Biochemist: Which surface of the target does the binder cover?

Structural biologist: A patch of helices, loops and a little strand on a maleylpyruvate isomerase family protein from Brevibacterium. A 72-residue minibinder lays its two helices across it. All structures and changes in binding here are computed, not measured.

Biochemist: The target sequence is: MDERLVENFAEAARWVEALVGRIDPRAWDGPGLGDWSLRALVGHTSRSLLTVEAYLAAPADEVALESPEAYFAFVATQTSTDPGAVFERGVAAGEALGSDLGRALSEIADRVIPLVQSAEDRVMTTAAGPMLLSAYLPTRTFELTVHGLDIAAAAGITASAPRGPLVESLGIAARLAVHGGDGERVLLALTGRTALGDRFSVLD

The starting binder is: GRRRRRLARLERLQQAFLRFFGPLYNAALRRYESSKNRRERRRQRRRLQAIFDAMTWFDDYMLIEIFKARRE

Predicted complex (target, then binder):
Amino acid sequence: MDERLVENFAEAARWVEALVGRIDPRAWDGPGLGDWSLRALVGHTSRSLLTVEAYLAAPADEVALESPEAYFAFVATQTSTDPGAVFERGVAAGEALGSDLGRALSEIADRVIPLVQSAEDRVMTTAAGPMLLSAYLPTRTFELTVHGLDIAAAAGITASAPRGPLVESLGIAARLAVHGGDGERVLLALTGRTALGDRFSVLD
Amino acid sequence: GRRRRRLARLERLQQAFLRFFGPLYNAALRRYESSKNRRERRRQRRRLQAIFDAMTWFDDYMLIEIFKARRE
């Protein structure tokens, strides 16, 4: 498996851990993202590590989704039919982390990162179907990178995403844009010809 | 101890569930991808949605319970 994928996942995970450790505990039950509190947002984000741990323990035989962009395109069709379930999962995950979110994230990262670093590429069962670790892991780096920025914004922390995870995540977003028919629109916007418009997303 | 036995049981249950649903989900996805008319495609999409909902609910529940058991 490409060592860069593991390095980017680890960098994104440690970056999020560090952001969480910088947040005033009094801010945890305040605004986070949309209807989520900051606690719920961090809880949701922690599942990007916890699912890798769980799925590595559940091998499968046959790949269903072959790429990170296939994963996001599929999940978008499911999320649009039950958005309330996504909200409630974040709330529950945030509550489970307890009163010291920084310590919780450190414990999770310290357990999961070595598992990924020692793993060989394999087909794993995921909630979206069987995927190779090398196809699933970039979806988690993407989630950690984007939600790390969301956490920083909600907490009023000036932060830059680490370069490797950021470049990898932008690559996924570009492939999603092409997949969804917005490739030219995004390319023109990124080259300064047009604007993308309010609330544009490649994840819809 | 009691904590270790509970954690091991939770982990075994999680693994068994994921291994049971993997083939089921893959078969449903293949049917969806091979559908050639709109009615069949909508029907297979609804089946995939039901499996996805069940897996995400169980996955969410088990991840939280295992995390809590580790911290006890």

True or false: the R45F variant binds less tightly than the starting design.

Structural biologist: False; it is predicted to bind more tightly. R45, in the binder's second helix, has no steady partner, and phenylalanine only grazes target T77 and Q78. Elsewhere, binder Y25 gains contact with target A64 and binder N26 hydrogen-bonds to the backbone of target E62, while binder I64 leaves target A93. The benefit may be indirect, as the local contacts hardly explain it. This becomes the working design.

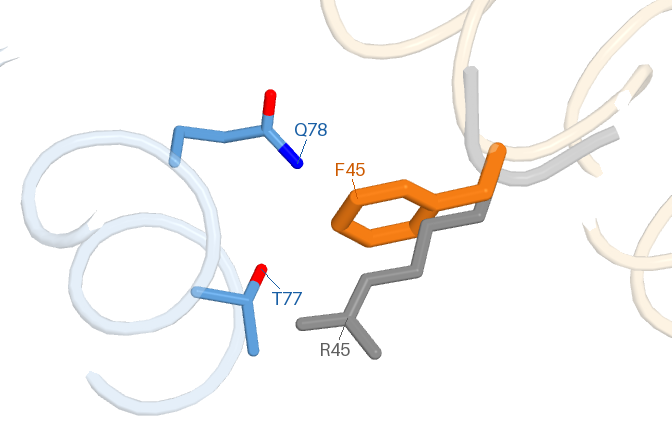
R45F beside target T77 and Q78, with the old side chain gray, the new one orange and target residues blue. These views use one predicted model apiece and draw its polar contacts as dashes; some don't hold up in repeat predictions, and the text doesn't count them.

Biochemist: Do Q15H, L29F and R30I together hurt binding?

Structural biologist: No, predicted binding is essentially unchanged. All lie in the first helix. Histidine rests on target A57 as glutamine does, and phenylalanine reaches beyond target A64 to L65 and F74. Isoleucine gives up the salt bridge to target E62, and binder Y25 and N26 lose their hydrogen bonds to the target backbone. Extra packing may offset the lost polar contacts. The working design stands.

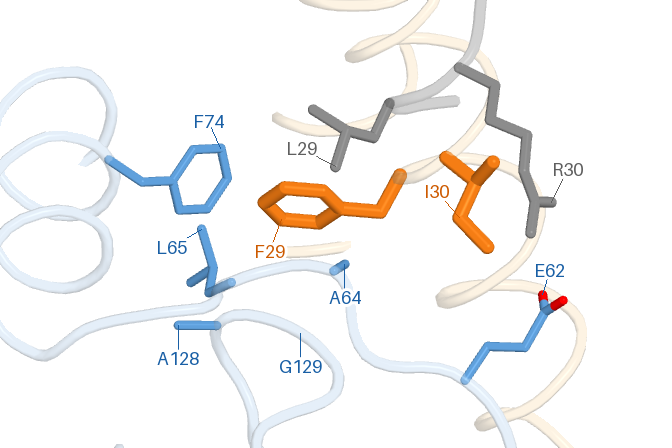
L29F and R30I with target E62, A64, L65 and F74.

Biochemist: Give a verdict on Q14R: tighter, looser or the same?

Structural biologist: Far looser, by prediction. Binder Q14, in the first helix, only brushes target A54. With arginine there is no reliable placement of the binder, so contacts cannot explain the drop. Glutamine stays.

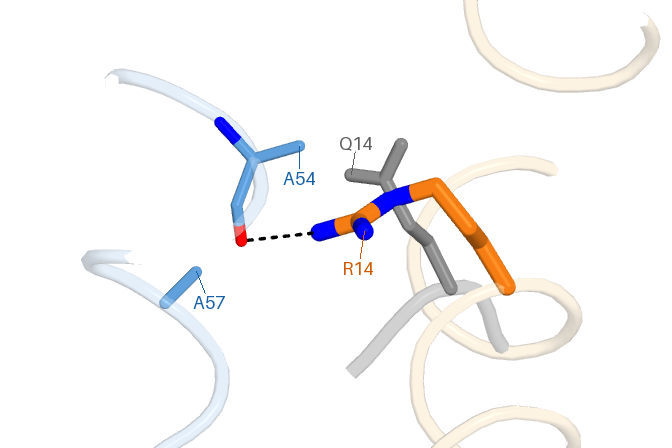
Q14R near target A54 and A57.

Biochemist: Does the R70S variant hold on more tightly?

Structural biologist: Seemingly not; its modelled grip loosens. Binder R70, at the end of the second helix, forms a salt bridge with target E53 and lies against target R111 despite their like charges. The variant's pose is uncertain, but a short, neutral serine presumably cannot replace those interactions. Arginine is retained.

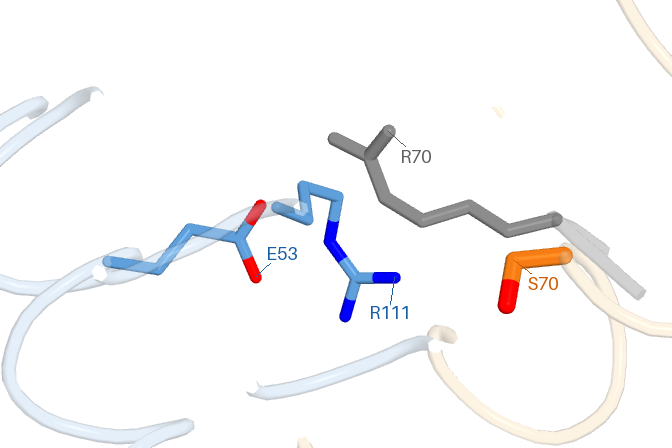
R70S with target E53 and R111.

Biochemist: After F67Y, does the binder attach better?

Structural biologist: No, it is expected to attach about as before. Either ring, projecting from the second helix, sits against target A96, L97 and I108, and the hydroxyl seems to offer this nonpolar patch nothing. Binder Q49 also stops packing against target Q78. The substitution is not kept.

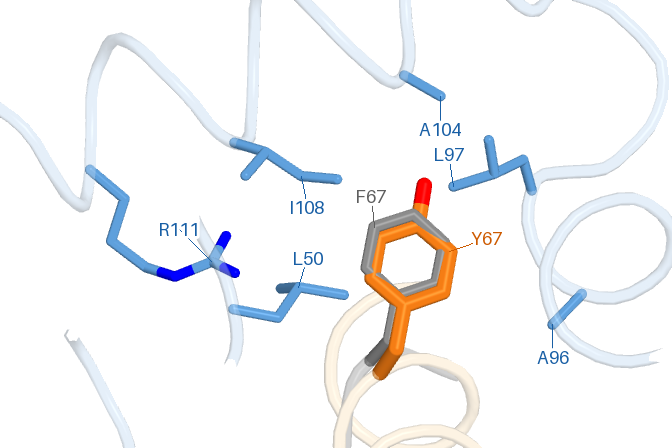
F67Y among target A96, L97 and I108.

Biochemist: Is it a worse binder after R19M?

Structural biologist: No, it is predicted to bind better. In the first helix, arginine touches target A58, whereas methionine covers both A58 and P59. A flexible, uncharged side chain plausibly suits alanine and proline better. Binder Q15 also gains a hydrogen bond to the backbone of target A57, and binder F52 meets target V75. R19M joins the working design.

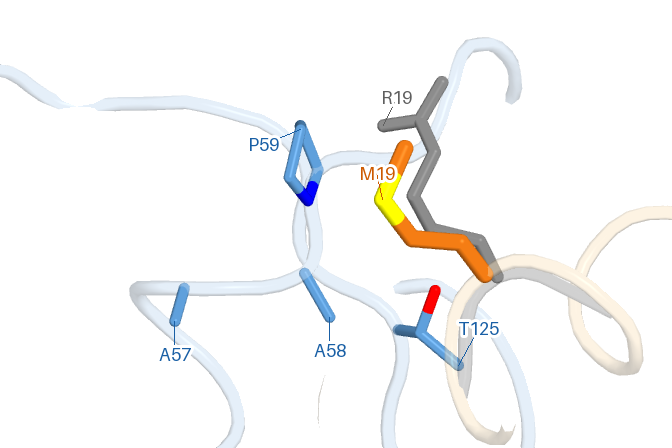
R19M beside target A58 and P59.

Biochemist: True or false: the variant with Y25F and N26M binds less tightly than the working design.

Structural biologist: False; its computed binding is tighter. Both sit in the first helix. Phenylalanine keeps tyrosine's contacts with target A64, F74, A128 and G129, but loses P130 and the hydrogen bond to the A128 backbone. Methionine trades asparagine's hydrogen bond to the backbone of target E62 for packing against V63 and A64, still touching P130. Binder Q15 no longer packs against target A57. The patch around these substitutions seems to reward nonpolar coverage, though neither can take the credit alone. Both carry forward.

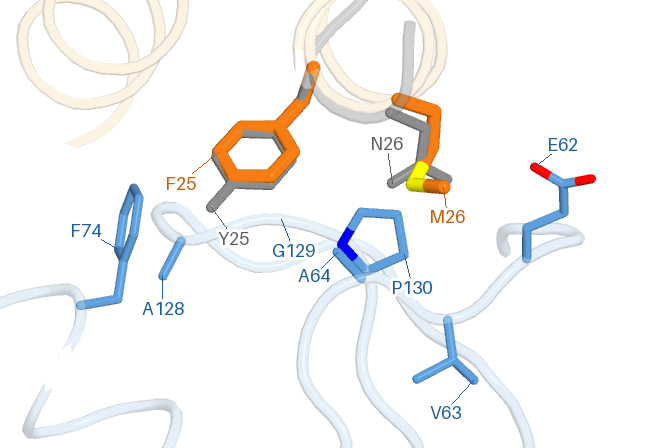
Y25F and N26M with target V63, A64, F74, A128 and P130.

Biochemist: Do Q49H and F52Y hurt binding?

Structural biologist: No, it is essentially unchanged in the model. On the second helix, histidine exchanges glutamine's hydrogen bond to the backbone of target T77 for bonds to Q78 and T81. Tyrosine keeps the ring's contacts with target F74, Q78, A127 and A128 but loses V75. New hydrogen bonds may gain little where they replace bonds to water. Neither substitution is adopted.

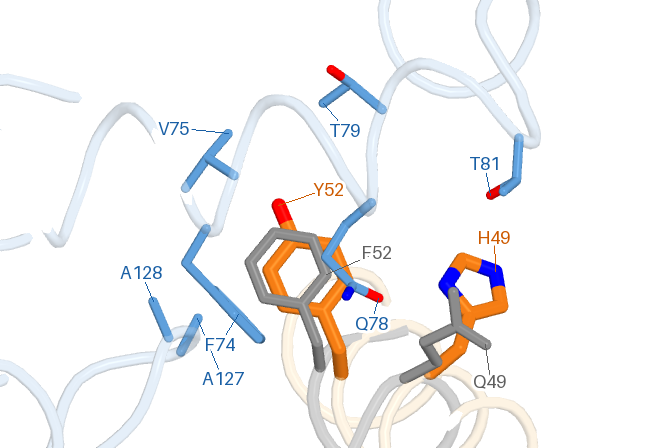
Q49H and F52Y with target F74, V75, Q78, T81 and A127.

Biochemist: What is the verdict on K68I with R70A: tighter, looser or the same?

Structural biologist: Much looser, the prediction says. Binder K68 loses its contact with target A96, and binder R70 loses target E53 and R111; neither replacement finds a steady partner. Binder R71 gains a hydrogen bond to the backbone of target L97, apparently too little to compensate. Together with R70S, this suggests the salt bridge anchors the end of the second helix, although K68I may add to the damage. Both are dropped.

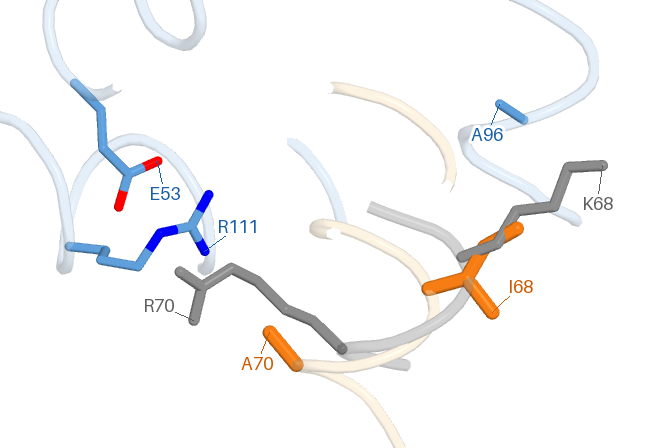
K68I and R70A near target E53, A96 and R111.

Biochemist: Does the L63W variant hold the target more tightly?

Structural biologist: Seemingly not; its predicted hold weakens. Leucine, in the second helix, rests on target L50, and tryptophan adds R47 and A93. Those contacts do not explain the loss, though the bulky ring may fit awkwardly against the target's helices. Leucine stays.

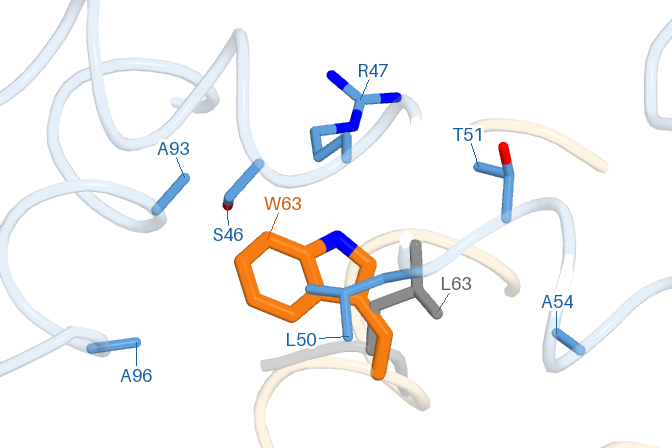
L63W among target R47, L50 and A93.

Biochemist: With Q14D, F25L and L29Y, does the binder attach better than before?

Structural biologist: No, it is predicted to attach far less well. Along the first helix, aspartate only skims target A54, which glutamine now packs against. Leucine retains target G129 but loses A64, F74 and A128. Tyrosine extends from target A64 to L65 and F74 and hydrogen-bonds to the A128 backbone. Losing the broad coverage of binder F25 is a plausible cause, but the new charge or the tyrosine could also matter. None is kept.

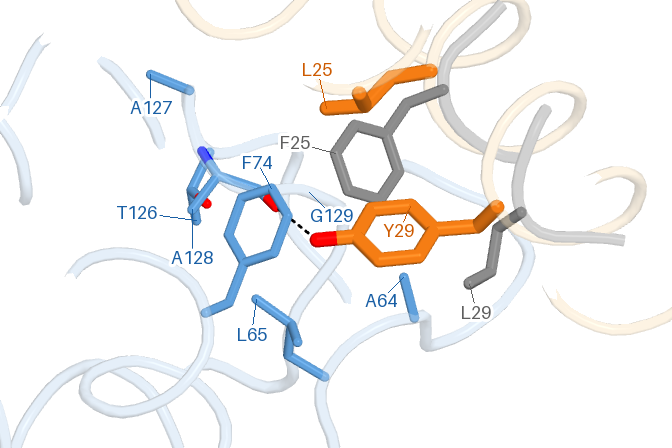
F25L and L29Y with target A64, L65, F74, A128 and G129.

Biochemist: Is it a worse binder after L48V, F52S and F67A?

Structural biologist: No, it binds better in the model, although all three second-helix side chains shrink. Valine packs against target F74, where leucine merely grazes Q78. Serine gives up most of the ring's packing but still touches target F74, and hydrogen-bonds to Q78 and the A127 backbone. Alanine keeps target A96 and loses L97, A104 and I108.

Elsewhere, binder F45 reaches target F74 and binder F25 reaches target P130, while binder R71 exchanges its salt bridge to target E107 for contact with G98. Smaller side chains may let the helices settle around target F74, but their separate effects are unknown. All three enter the working design.

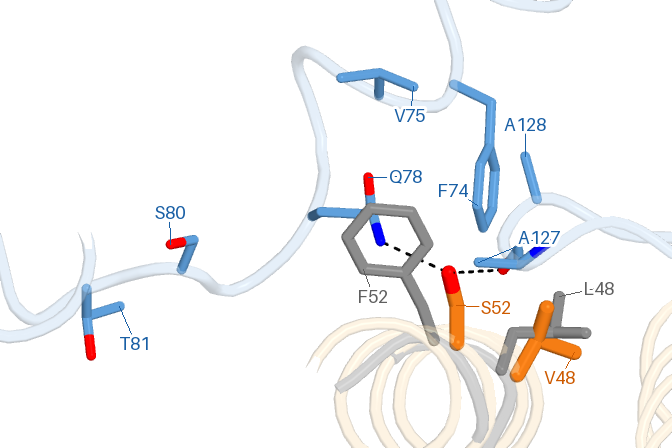
L48V and F52S with target F74, Q78 and A127.

Biochemist: True or false: the D53S variant binds less tightly.

Structural biologist: False; predicted binding is roughly equal. Aspartate, in the second helix, lightly touches target Q78 and S80. Serine hydrogen-bonds to target Q78, and binder Q49 packs against that residue too, with no evident benefit. The working design is unchanged.

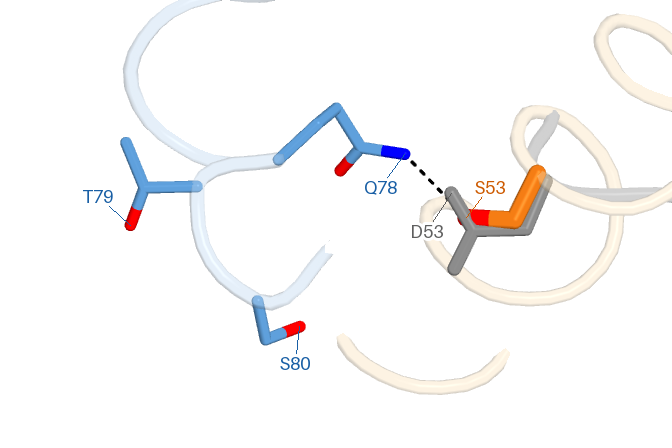
D53S beside target Q78, T79 and S80.

Biochemist: Does D53A hurt binding?

Structural biologist: No, computed binding hardly moves. Alanine just brushes target Q78, against which binder Q49 again packs. With aspartate, serine and alanine faring alike, binder position 53 probably contributes little. Aspartate remains.

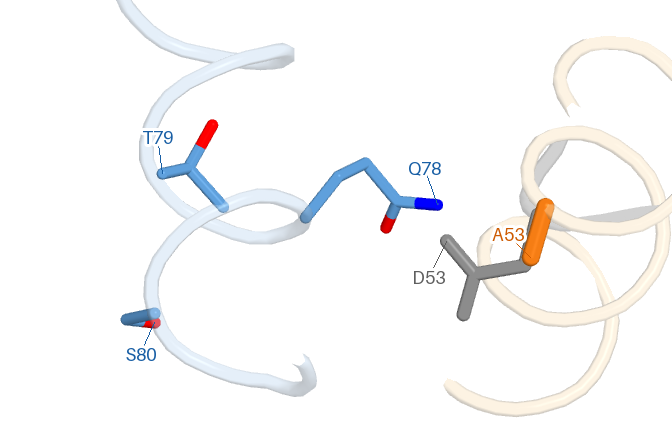
D53A beside target Q78, T79 and S80.

Biochemist: And F25M, Q49S and I64V: tighter, looser or the same?

Structural biologist: About the same, as modelled. Methionine loses target A64 and P130 but keeps F74, A128 and G129, more of the patch than leucine covers, which may be why it is tolerated. On the second helix, serine hydrogen-bonds to target Q78 instead of the T77 backbone, and valine touches target A92 and A96 instead of A92 and A93. These are not carried forward.

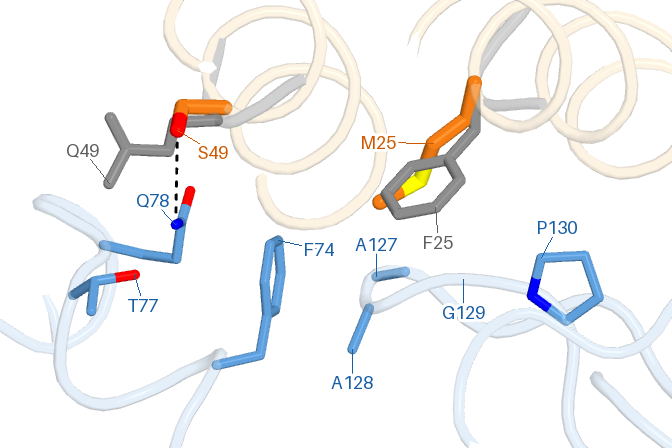
F25M and Q49S with target F74, T77, Q78, A128 and G129.

Biochemist: Which design is best overall?

Structural biologist: The one carrying R19M, Y25F, N26M, R45F, L48V, F52S and F67A. It is predicted to bind far better than the start, with a confidently modelled interface.

Its sequence is: GRRRRRLARLERLQQAFLMFFGPLFMAALRRYESSKNRRERRRQFRRVQAISDAMTWFDDYMLIEIAKARRE

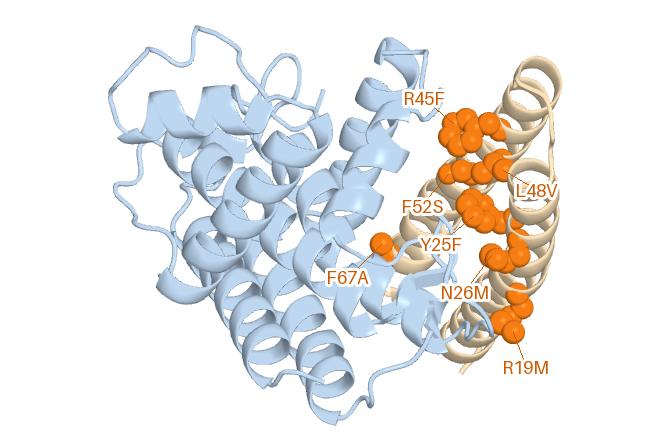
The whole final complex, with the target pale blue, the binder pale orange and side chains that differ from the start as orange spheres.

Biochemist: So what does this target want from a binder?

Structural biologist: On the first helix, the predictions favor nonpolar coverage: binder L18 and M19 around target A58, binder M26 against target P130, and a ring or long side chain at binder position 25 spanning target F74 and A128. On the second, they favor binder F45, V48 and a small, polar S52 together around target F74, with binder L63 on target L50.

Polar pairs complete the modelled interface: binder R70 with target E53, binder R30 with target E62, binder D60 with target R47 and R89, and binder D59 with target Y55. Of these, only R70 has support from variants that lose it. Binder positions 49, 53 and 67 appear tolerant.

The predictions argue against replacing binder R70, putting arginine at 14 or tryptophan at 63, and combining Q14D, F25L and L29Y. They favor side chains that fit the local surface over added bulk or hydrogen bonds alone.